# Editing an antibody Fv against Peroxisomal protein 2

The target is Peroxisomal protein 2 from *Schizosaccharomyces pombe*.

Target sequence: MTHNTMLQRFNGLLEPTHLYIVSVVAYSACNRPDKISGIAKEAMEHVGPSIYPKLREALVKSSPLVGFPRTINSLREMTTNIPPPFPDEFARAADADIDTGKRGKIYFEKTYGKVTQRVLRSMQSSSLDLANIALDYAYGKVLSFNEVVSPLETSLMIIAALVPQDVNPQLRGHLKGALNHGATKEQVMSARNIALEISKECGIQFKGDIETL

Starting Fv, numbered sequentially along each chain: VH: EVQLVQSGAEVKKPGSSVKVSCKASGGRFSDYAISWVRQAPGQGLEWMGVIIPIFGTANYAQKFQGRVTITADESTSTAYMELSSLRSEDTAVYYCARDLWFGEDYFDYWGQGTLVTVSS VL: NFMLTQPHSVSESPGKTVTISCTRSSGSIADNYVQWYQQRPGSAPTTVIYEDNQRPSGVPDRFSGSIDSSSNSASLTISGLKTEDEADYYCQSYDSSNYEWVFGGGTKLTVL

Co-folded model of the target and the binder:
Amino acid sequence: MTHNTMLQRFNGLLEPTHLYIVSVVAYSACNRPDKISGIAKEAMEHVGPSIYPKLREALVKSSPLVGFPRTINSLREMTTNIPPPFPDEFARAADADIDTGKRGKIYFEKTYGKVTQRVLRSMQSSSLDLANIALDYAYGKVLSFNEVVSPLETSLMIIAALVPQDVNPQLRGHLKGALNHGATKEQVMSARNIALEISKECGIQFKGDIETL
Amino acid sequence: EVQLVQSGAEVKKPGSSVKVSCKASGGRFSDYAISWVRQAPGQGLEWMGVIIPIFGTANYAQKFQGRVTITADESTSTAYMELSSLRSEDTAVYYCARDLWFGEDYFDYWGQGTLVTVSS
Amino acid sequence: NFMLTQPHSVSESPGKTVTISCTRSSGSIADNYVQWYQQRPGSAPTTVIYEDNQRPSGVPDRFSGSIDSSSNSASLTISGLKTEDEADYYCQSYDSSNYEWVFGGGTKLTVL
Repeated sequence: MTHNTMLQRFNGLLEPTHLYIVSVVAYSACNRPDKISGIAKEAMEHVGPSIYPKLREALVKSSPLVGFPRTINSLREMTTNIPPPFPDEFARAADADIDTGKRGKIYFEKTYGKVTQRVLRSMQSSSLDLANIALDYAYGKVLSFNEVVSPLETSLMIIAALVPQDVNPQLRGHLKGALNHGATKEQVMSARNIALEISKECGIQFKGDIETL
Repeated sequence: EVQLVQSGAEVKKPGSSVKVSCKASGGRFSDYAISWVRQAPGQGLEWMGVIIPIFGTANYAQKFQGRVTITADESTSTAYMELSSLRSEDTAVYYCARDLWFGEDYFDYWGQGTLVTVSS
Repeated sequence: NFMLTQPHSVSESPGKTVTISCTRSSGSIADNYVQWYQQRPGSAPTTVIYEDNQRPSGVPDRFSGSIDSSSNSASLTISGLKTEDEADYYCQSYDSSNYEWVFGGGTKLTVL
């Protein structure tokens, strides 16, 4: 039986590192942790062992979007089936010395640009506390830490996490936000299309068309 | 094809209320907000408020606070605008518009308009 | 709470270029996106420019939008004027302080 690699399946759509980040996060969001180790093995063979900490960080960064249970299971599949090539460490150890709340606010403002205040207002109209948690925790502690997974890579990861969830308003914001973080239109649409194909493979039922740029 | 189809023209007496409907098709209703804009004869466009159906929340222009109620019914893909305590100066064409509220900031489609005439 | 001021009317000949201004009274025009809508008599408005300078599909490239921070204004420029461009034009921007959409007063474009 022939095995289709992610590189063969999505030939030329993204550079390999971006493809593997998008792929592991999309499968994690689809609750398919069983797919993660195969992708991680392919990534290490093609890119080298240095991609392992990137994939681990991409999954960790996806947790505010995917949720802790699916993220835990996805990370466990990786560590159980692939010996980590490097010791694990507290990637955010130096964050104790900085104002992560300010970092998160700056990241949020770059993501949304001129629409920042309207997005913030709409979250606040639902819950003041949720809006603060999004800024302080999701953006401050998680998404705005970019020393392992860059802002561009983070934006592609976010797209991969959101597509399977069928949430067009939030996806629309992050498709545009990825451009603000330096992704090209082609990279954004490729990440969206790869995540959509993975979602369909995983049996995700969409209520309508998924947003595009 | 995205379409916003509004209810028909109405003639109302001062002091009464009017409820205008806006049925959306050709997209997913919960993905967008619906704004309401009015235009008195020979005058410009005036924003009245918006409903964000996924949150069930509405925001109103300060001028209309207390007189306007904007609601949505996701099951019928329909938004409603109700204006109470009508006066002759409320005579206008009332438009609904699809509002790309999250991540983008503009109206992409407009309804055909509903003429509301307030006369004694 | 700011106002957007437009000229009441402008006119120009077919084939020429016209510019319609939209001046913001307080705060910076650059803080929020500016949209432009075209409205022919008896019809609903349609979007001709969004997000300062973007054109919806089907809008000819002779329509363009720009922002001038030094005059605190936005401009709609229509080159190669056609008689079909005769309409009312409205600018629009978001008031982040009061959470309201603001429209300009409108400009009647006459193509002579």

All structures and outcomes here are computed predictions, and real binding may differ.

## Round 1: heavy-chain G103S/E104Y, light-chain Y99H

These edits likely leave the binder on par with the starting design, which remains the parent sequence.

Heavy-chain Y104 trades glutamate's salt bridge with target K176 for packing against it, and heavy-chain S103 hydrogen-bonds to the backbone of target G173. Light-chain H99 adds a hydrogen bond to target R121. Losses may offset these gains: heavy-chain D99 gives up its salt bridge with target R118, and heavy-chain W101 its packing against target S122 and P169.

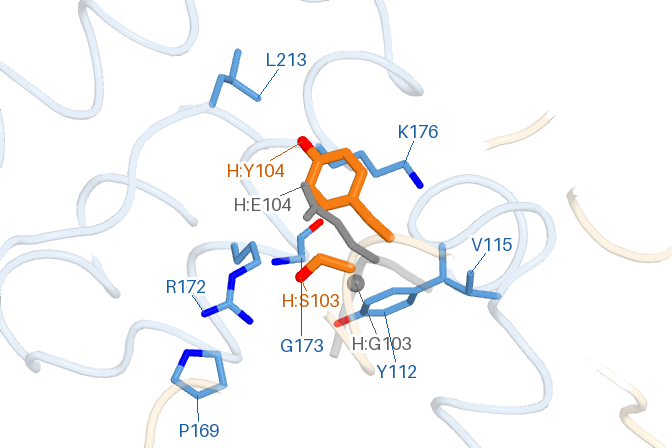
Heavy-chain G103S/E104Y, with old side chains in gray, new ones in orange, and target residues including R172, G173 and K176 in blue. Throughout, dashed lines are the polar contacts of just the one model drawn; some don't hold up in repeat predictions, and the text doesn't count them.

## Round 2: heavy-chain D105E

For heavy-chain D105E, the model expects binding to fall, and the edit is dropped.

Glutamate still rests against target V115 but loses aspartate's salt bridge with target R118. The charge is unchanged, so the extra methylene probably puts the carboxylate out of position.

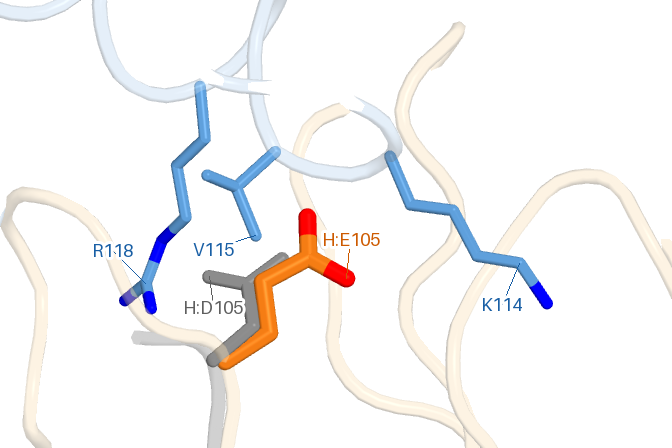
Heavy-chain D105E with target K114, V115 and R118.

## Round 3: heavy-chain R28S

With heavy-chain R28S, the Fv is predicted to bind more loosely than the parent sequence, so arginine stays.

This CDR-H1 arginine pairs with target D166 and lies against target K207. Short, neutral serine only grazes K207. Heavy-chain D31 gains a salt bridge to that lysine, while heavy-chain E104 loses its own to target K176. The position appears to need reach and positive charge.

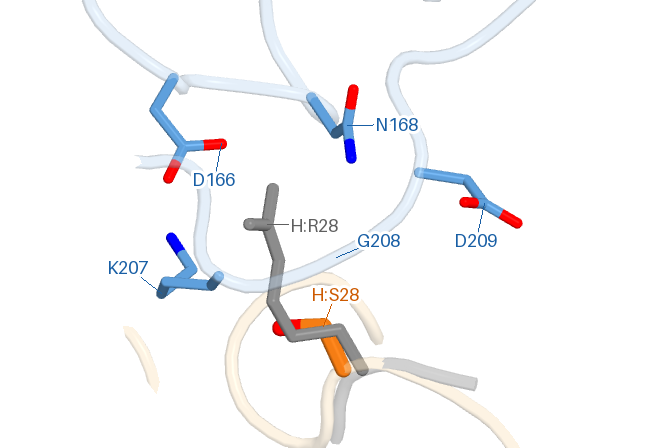
Heavy-chain R28S with target D166, N168 and K207.

## Round 4: heavy-chain E104Y, light-chain Y99H

Once these edits are introduced, the Fv becomes a tighter binder in the model and is the new parent sequence.

Heavy-chain Y104 gives up the salt bridge with target K176 and lies against both R172 and K176, whose long side chains can suit an aromatic ring. Light-chain H99 keeps its packing with target R121 and adds a hydrogen bond. The backbones of heavy-chain W101 and G103 gain hydrogen bonds to target R172 and K176, respectively.

Neither edit can be credited alone. Round 1 differs only by heavy-chain G103S, so serine seems to cancel the benefit, perhaps because the loop needs glycine's flexibility.

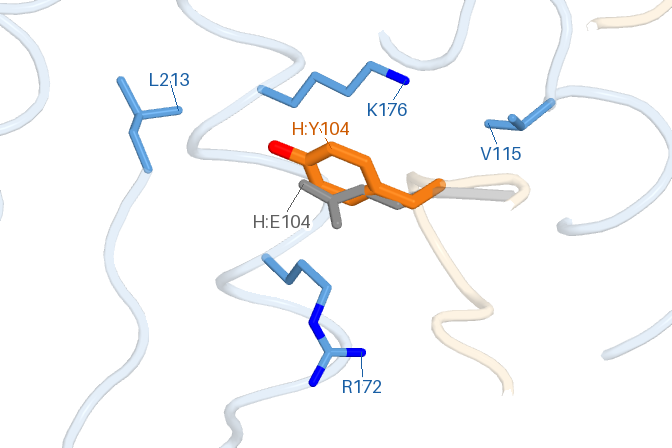
Heavy-chain E104Y with target V115, R172 and K176.

## Round 5: heavy-chain F55L/Y104E

Heavy-chain F55L/Y104E, compared with the parent sequence, is predicted to reduce affinity and is not kept.

Glutamate restores the salt bridge with target K176, but the backbone hydrogen bonds gained in round 4 disappear. In CDR-H2, leucine only brushes target S122, where phenylalanine packs. The result fits a preference for tyrosine at heavy-chain 104, although leucine may share the cost.

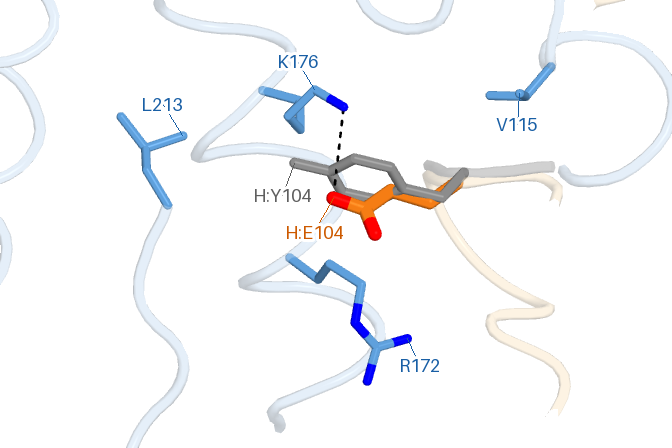
Heavy-chain Y104E with target V115, R172 and K176.

## Round 6: heavy-chain W101Y/F102W, light-chain Y33W

These edits likely give a binder comparable to the parent sequence, which stays in place.

In CDR-H3, heavy-chain Y101 keeps tryptophan's contacts with target P169 and R172. Heavy-chain W102 retains phenylalanine's packing with target Y112, V119, P169 and Q170, extends to S122 and M123, and hydrogen-bonds to Y112. Light-chain W33 holds on to target K114 but loses V115, which may offset that gain.

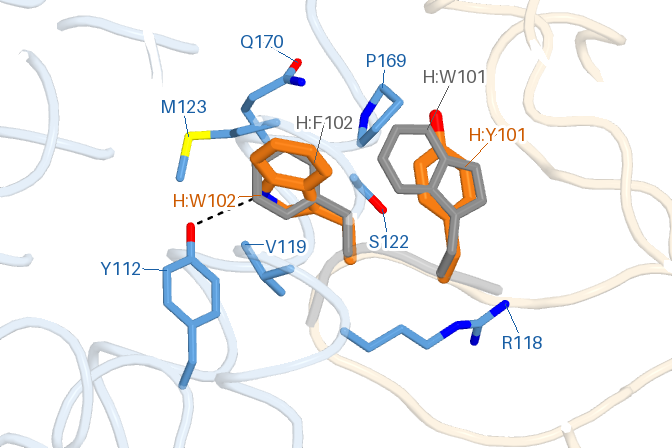
Heavy-chain W101Y/F102W with target Y112, V119, M123 and P169.

## Round 7: heavy-chain F55S/W101Y/F102W

For heavy-chain F55S/W101Y/F102W, the model expects binding to rise, and all three edits are carried forward.

Heavy-chain W102 again packs broadly and bonds to target Y112, plausibly because indole offers more surface and an NH donor. Heavy-chain Y101 rests on target P169 without the backbone bond to R172, while the heavy-chain Y104 backbone gains one to target R118. Heavy-chain S55 makes no lasting contact.

The advantage over round 6 could come from that serine, from retaining light-chain Y33, or from both.

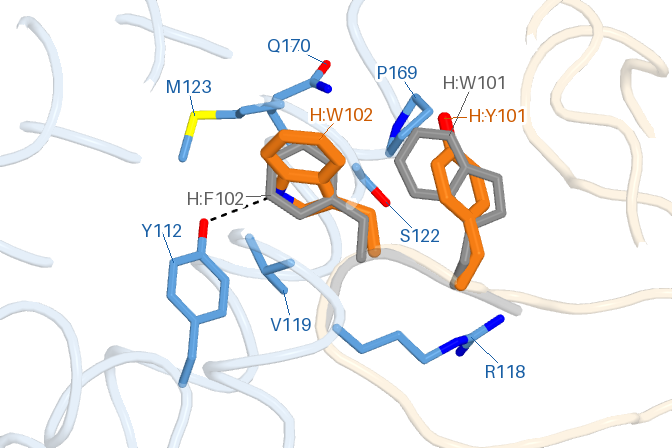
Heavy-chain W101Y/F102W with target Y112, S122, M123 and P169.

## Round 8: heavy-chain R28S/S55F

With heavy-chain R28S/S55F, the Fv is predicted to bind slightly more loosely, so the parent sequence stands.

Serine loses arginine's salt bridge with target D166 and its packing against K207 and G208. The restored phenylalanine only skims target S122, S125 and S126. Round 3 makes the missing arginine a plausible cause, though the edits are not separated here.

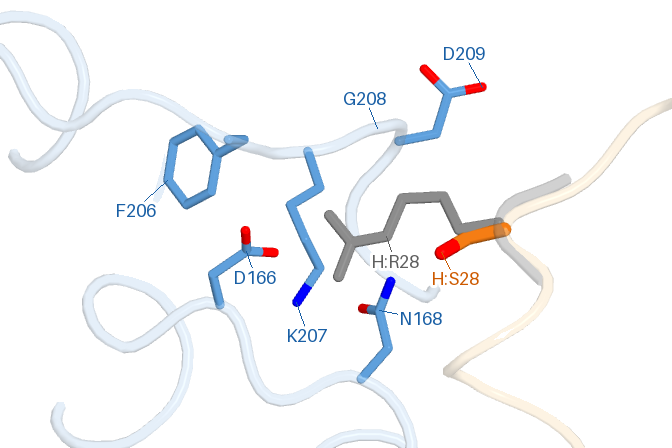
Heavy-chain R28S with target D166, K207 and G208.

## Round 9: heavy-chain G27Y/S55G/T57A

Once heavy-chain G27Y/S55G/T57A is introduced, the Fv is expected to be a slightly tighter binder and becomes the parent sequence.

None of the new residues, in CDR-H1 and CDR-H2, holds a steady target contact, so any effect is probably indirect. Elsewhere, hydrogen bonds form from heavy-chain Y32 to target E211 and from light-chain H99 to target R121. Heavy-chain W102 stops packing against target Y112 but keeps the hydrogen bond.

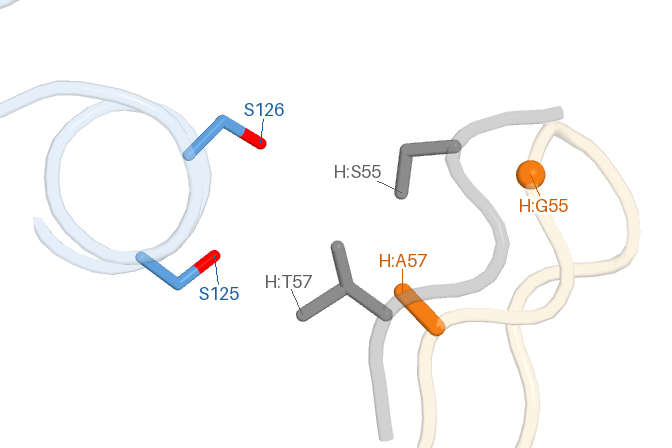
Heavy-chain S55G/T57A with target S125 and S126.

## Round 10: light-chain Y33Q

Light-chain Y33Q, compared with the parent sequence, is predicted to reduce affinity slightly and is dropped.

This CDR-L1 tyrosine lies against target K114 and V115, whereas glutamine keeps only K114. A polar amide is probably a poorer partner for valine, and tryptophan's loss of the same contact in round 6 suggests that shape also matters. The backbone bond from heavy-chain Y104 to target R118 is lost too.

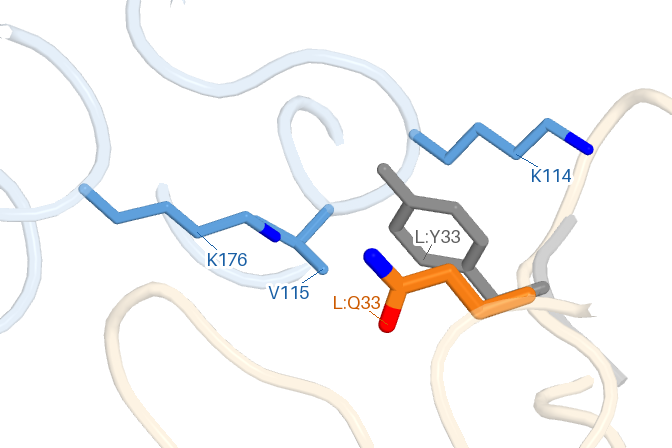
Light-chain Y33Q with target K114, V115 and K176.

## Round 11: light-chain D31S

Light-chain D31S likely leaves binding level with the parent sequence and is not adopted.

Both aspartate and serine make only glancing contact with target K114, so the charge at this CDR-L1 position seems to contribute little.

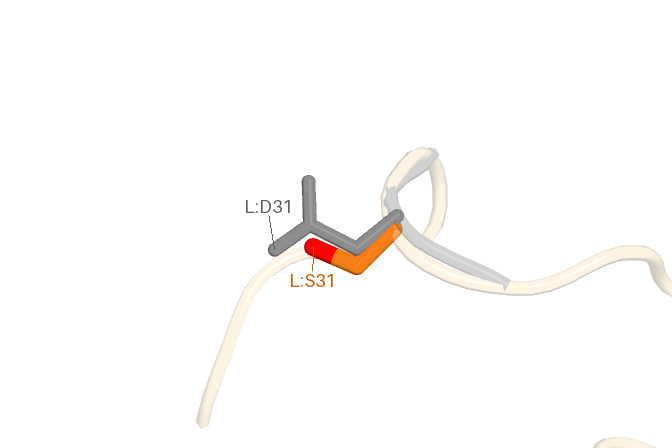
Light-chain D31S, with no target residue near enough to be drawn.

## Round 12: heavy-chain L100I/D105E

For heavy-chain L100I/D105E, the model expects binding to hold, and the parent sequence is unchanged.

Isoleucine still lies against target R172 but loses leucine's backbone hydrogen bond to it, while heavy-chain Y101 gains one. Glutamate exchanges the salt bridge with target R118 for packing against V115 and R118. In contrast to round 2, losing that bridge appears tolerable in this setting.

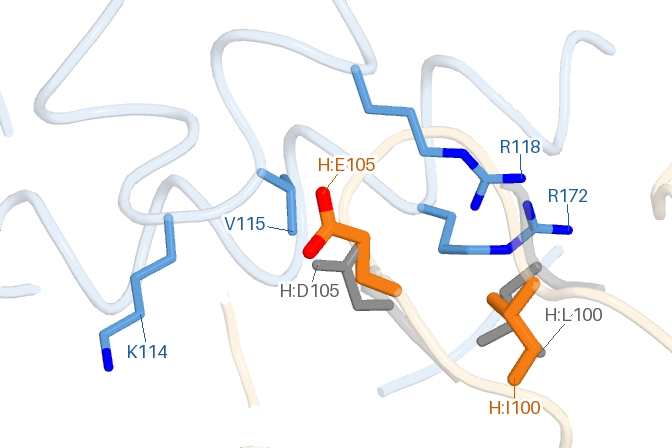
Heavy-chain L100I/D105E with target V115, R118 and R172.

## Round 13: heavy-chain L100I

With heavy-chain L100I alone, the Fv is predicted to bind slightly more loosely, so leucine stays.

The backbone bond to target R172 is lost again, now without a replacement from heavy-chain Y101. As in round 12, heavy-chain Y104 also loses its bond to target R118. Isoleucine branches close to the backbone and may shift the loop, a small cost that heavy-chain D105E apparently offsets.

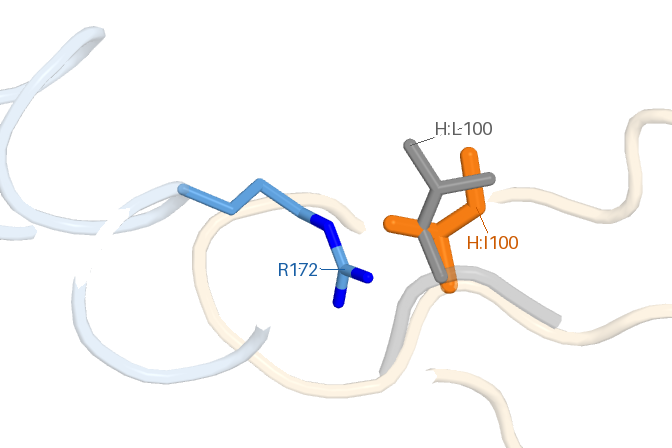
Heavy-chain L100I with target R172.

## Round 14: heavy-chain I52Y/L100I/D105Q

Once these edits are introduced, the modelled binder is neither tighter nor weaker, and the parent sequence is retained.

In CDR-H2, heavy-chain Y52 replaces a faint contact with target S122 by a hydrogen bond to R118. Neutral heavy-chain Q105 packs against target V115 and R118 without a salt bridge. The backbone bond to target R172 again moves from heavy-chain 100 to 101. Gains and losses seem to balance.

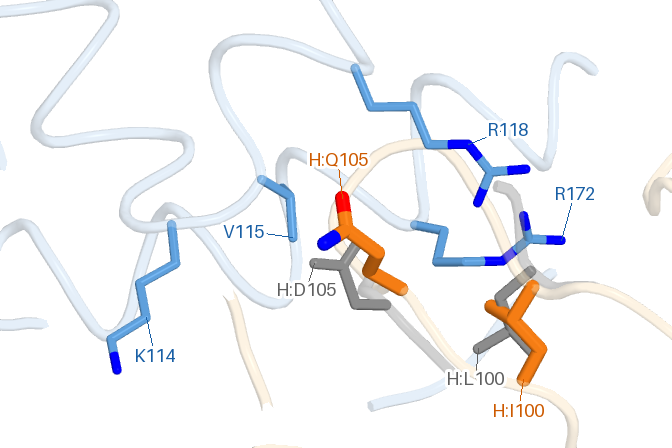
Heavy-chain L100I/D105Q with target V115, R118 and R172.

## Final design

The best design comes from round 9 and is predicted to bind far better than the start. It carries heavy-chain G27Y/F55G/T57A/W101Y/F102W/E104Y and light-chain Y99H.

Final sequence: VH: EVQLVQSGAEVKKPGSSVKVSCKASGYRFSDYAISWVRQAPGQGLEWMGVIIPIGGAANYAQKFQGRVTITADESTSTAYMELSSLRSEDTAVYYCARDLYWGYDYFDYWGQGTLVTVSS VL: NFMLTQPHSVSESPGKTVTISCTRSSGSIADNYVQWYQQRPGSAPTTVIYEDNQRPSGVPDRFSGSIDSSSNSASLTISGLKTEDEADYYCQSYDSSNHEWVFGGGTKLTVL

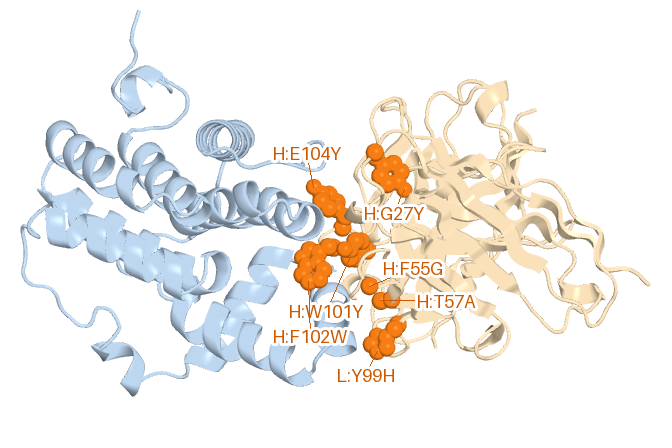
The final complex, with the target in pale blue, the binder in pale orange and side chains that differ from the start as orange spheres.

## What this target wants from a binder

The predictions favor an aromatic CDR-H3, although those edits are only tested in combination. Heavy-chain Y101 sits on target P169, heavy-chain W102 covers the patch around target V119 and M123, and heavy-chain Y104 lies along target R172 and K176. Heavy-chain L100 and G103 support them with backbone hydrogen bonds.

Around this core, the favored design matches charges. Heavy-chain R28 pairs with target D166, heavy-chain D99 and D105 with target R118, and light-chain E51 and D52 with target K176 and K114, respectively. It also places light-chain Y33 against target K114 and V115, and a hydrogen-bonding histidine at light-chain 99 beside target R121. Small residues suffice at heavy-chain 55 and 57.

The predictions argue against serine at heavy-chain 28 or 103 and, more mildly, against light-chain Y33Q or heavy-chain L100I alone. Aspartate is the safest choice at heavy-chain 105: glutamate lowers predicted binding in the starting design, and glutamate or glutamine only breaks even in later combinations.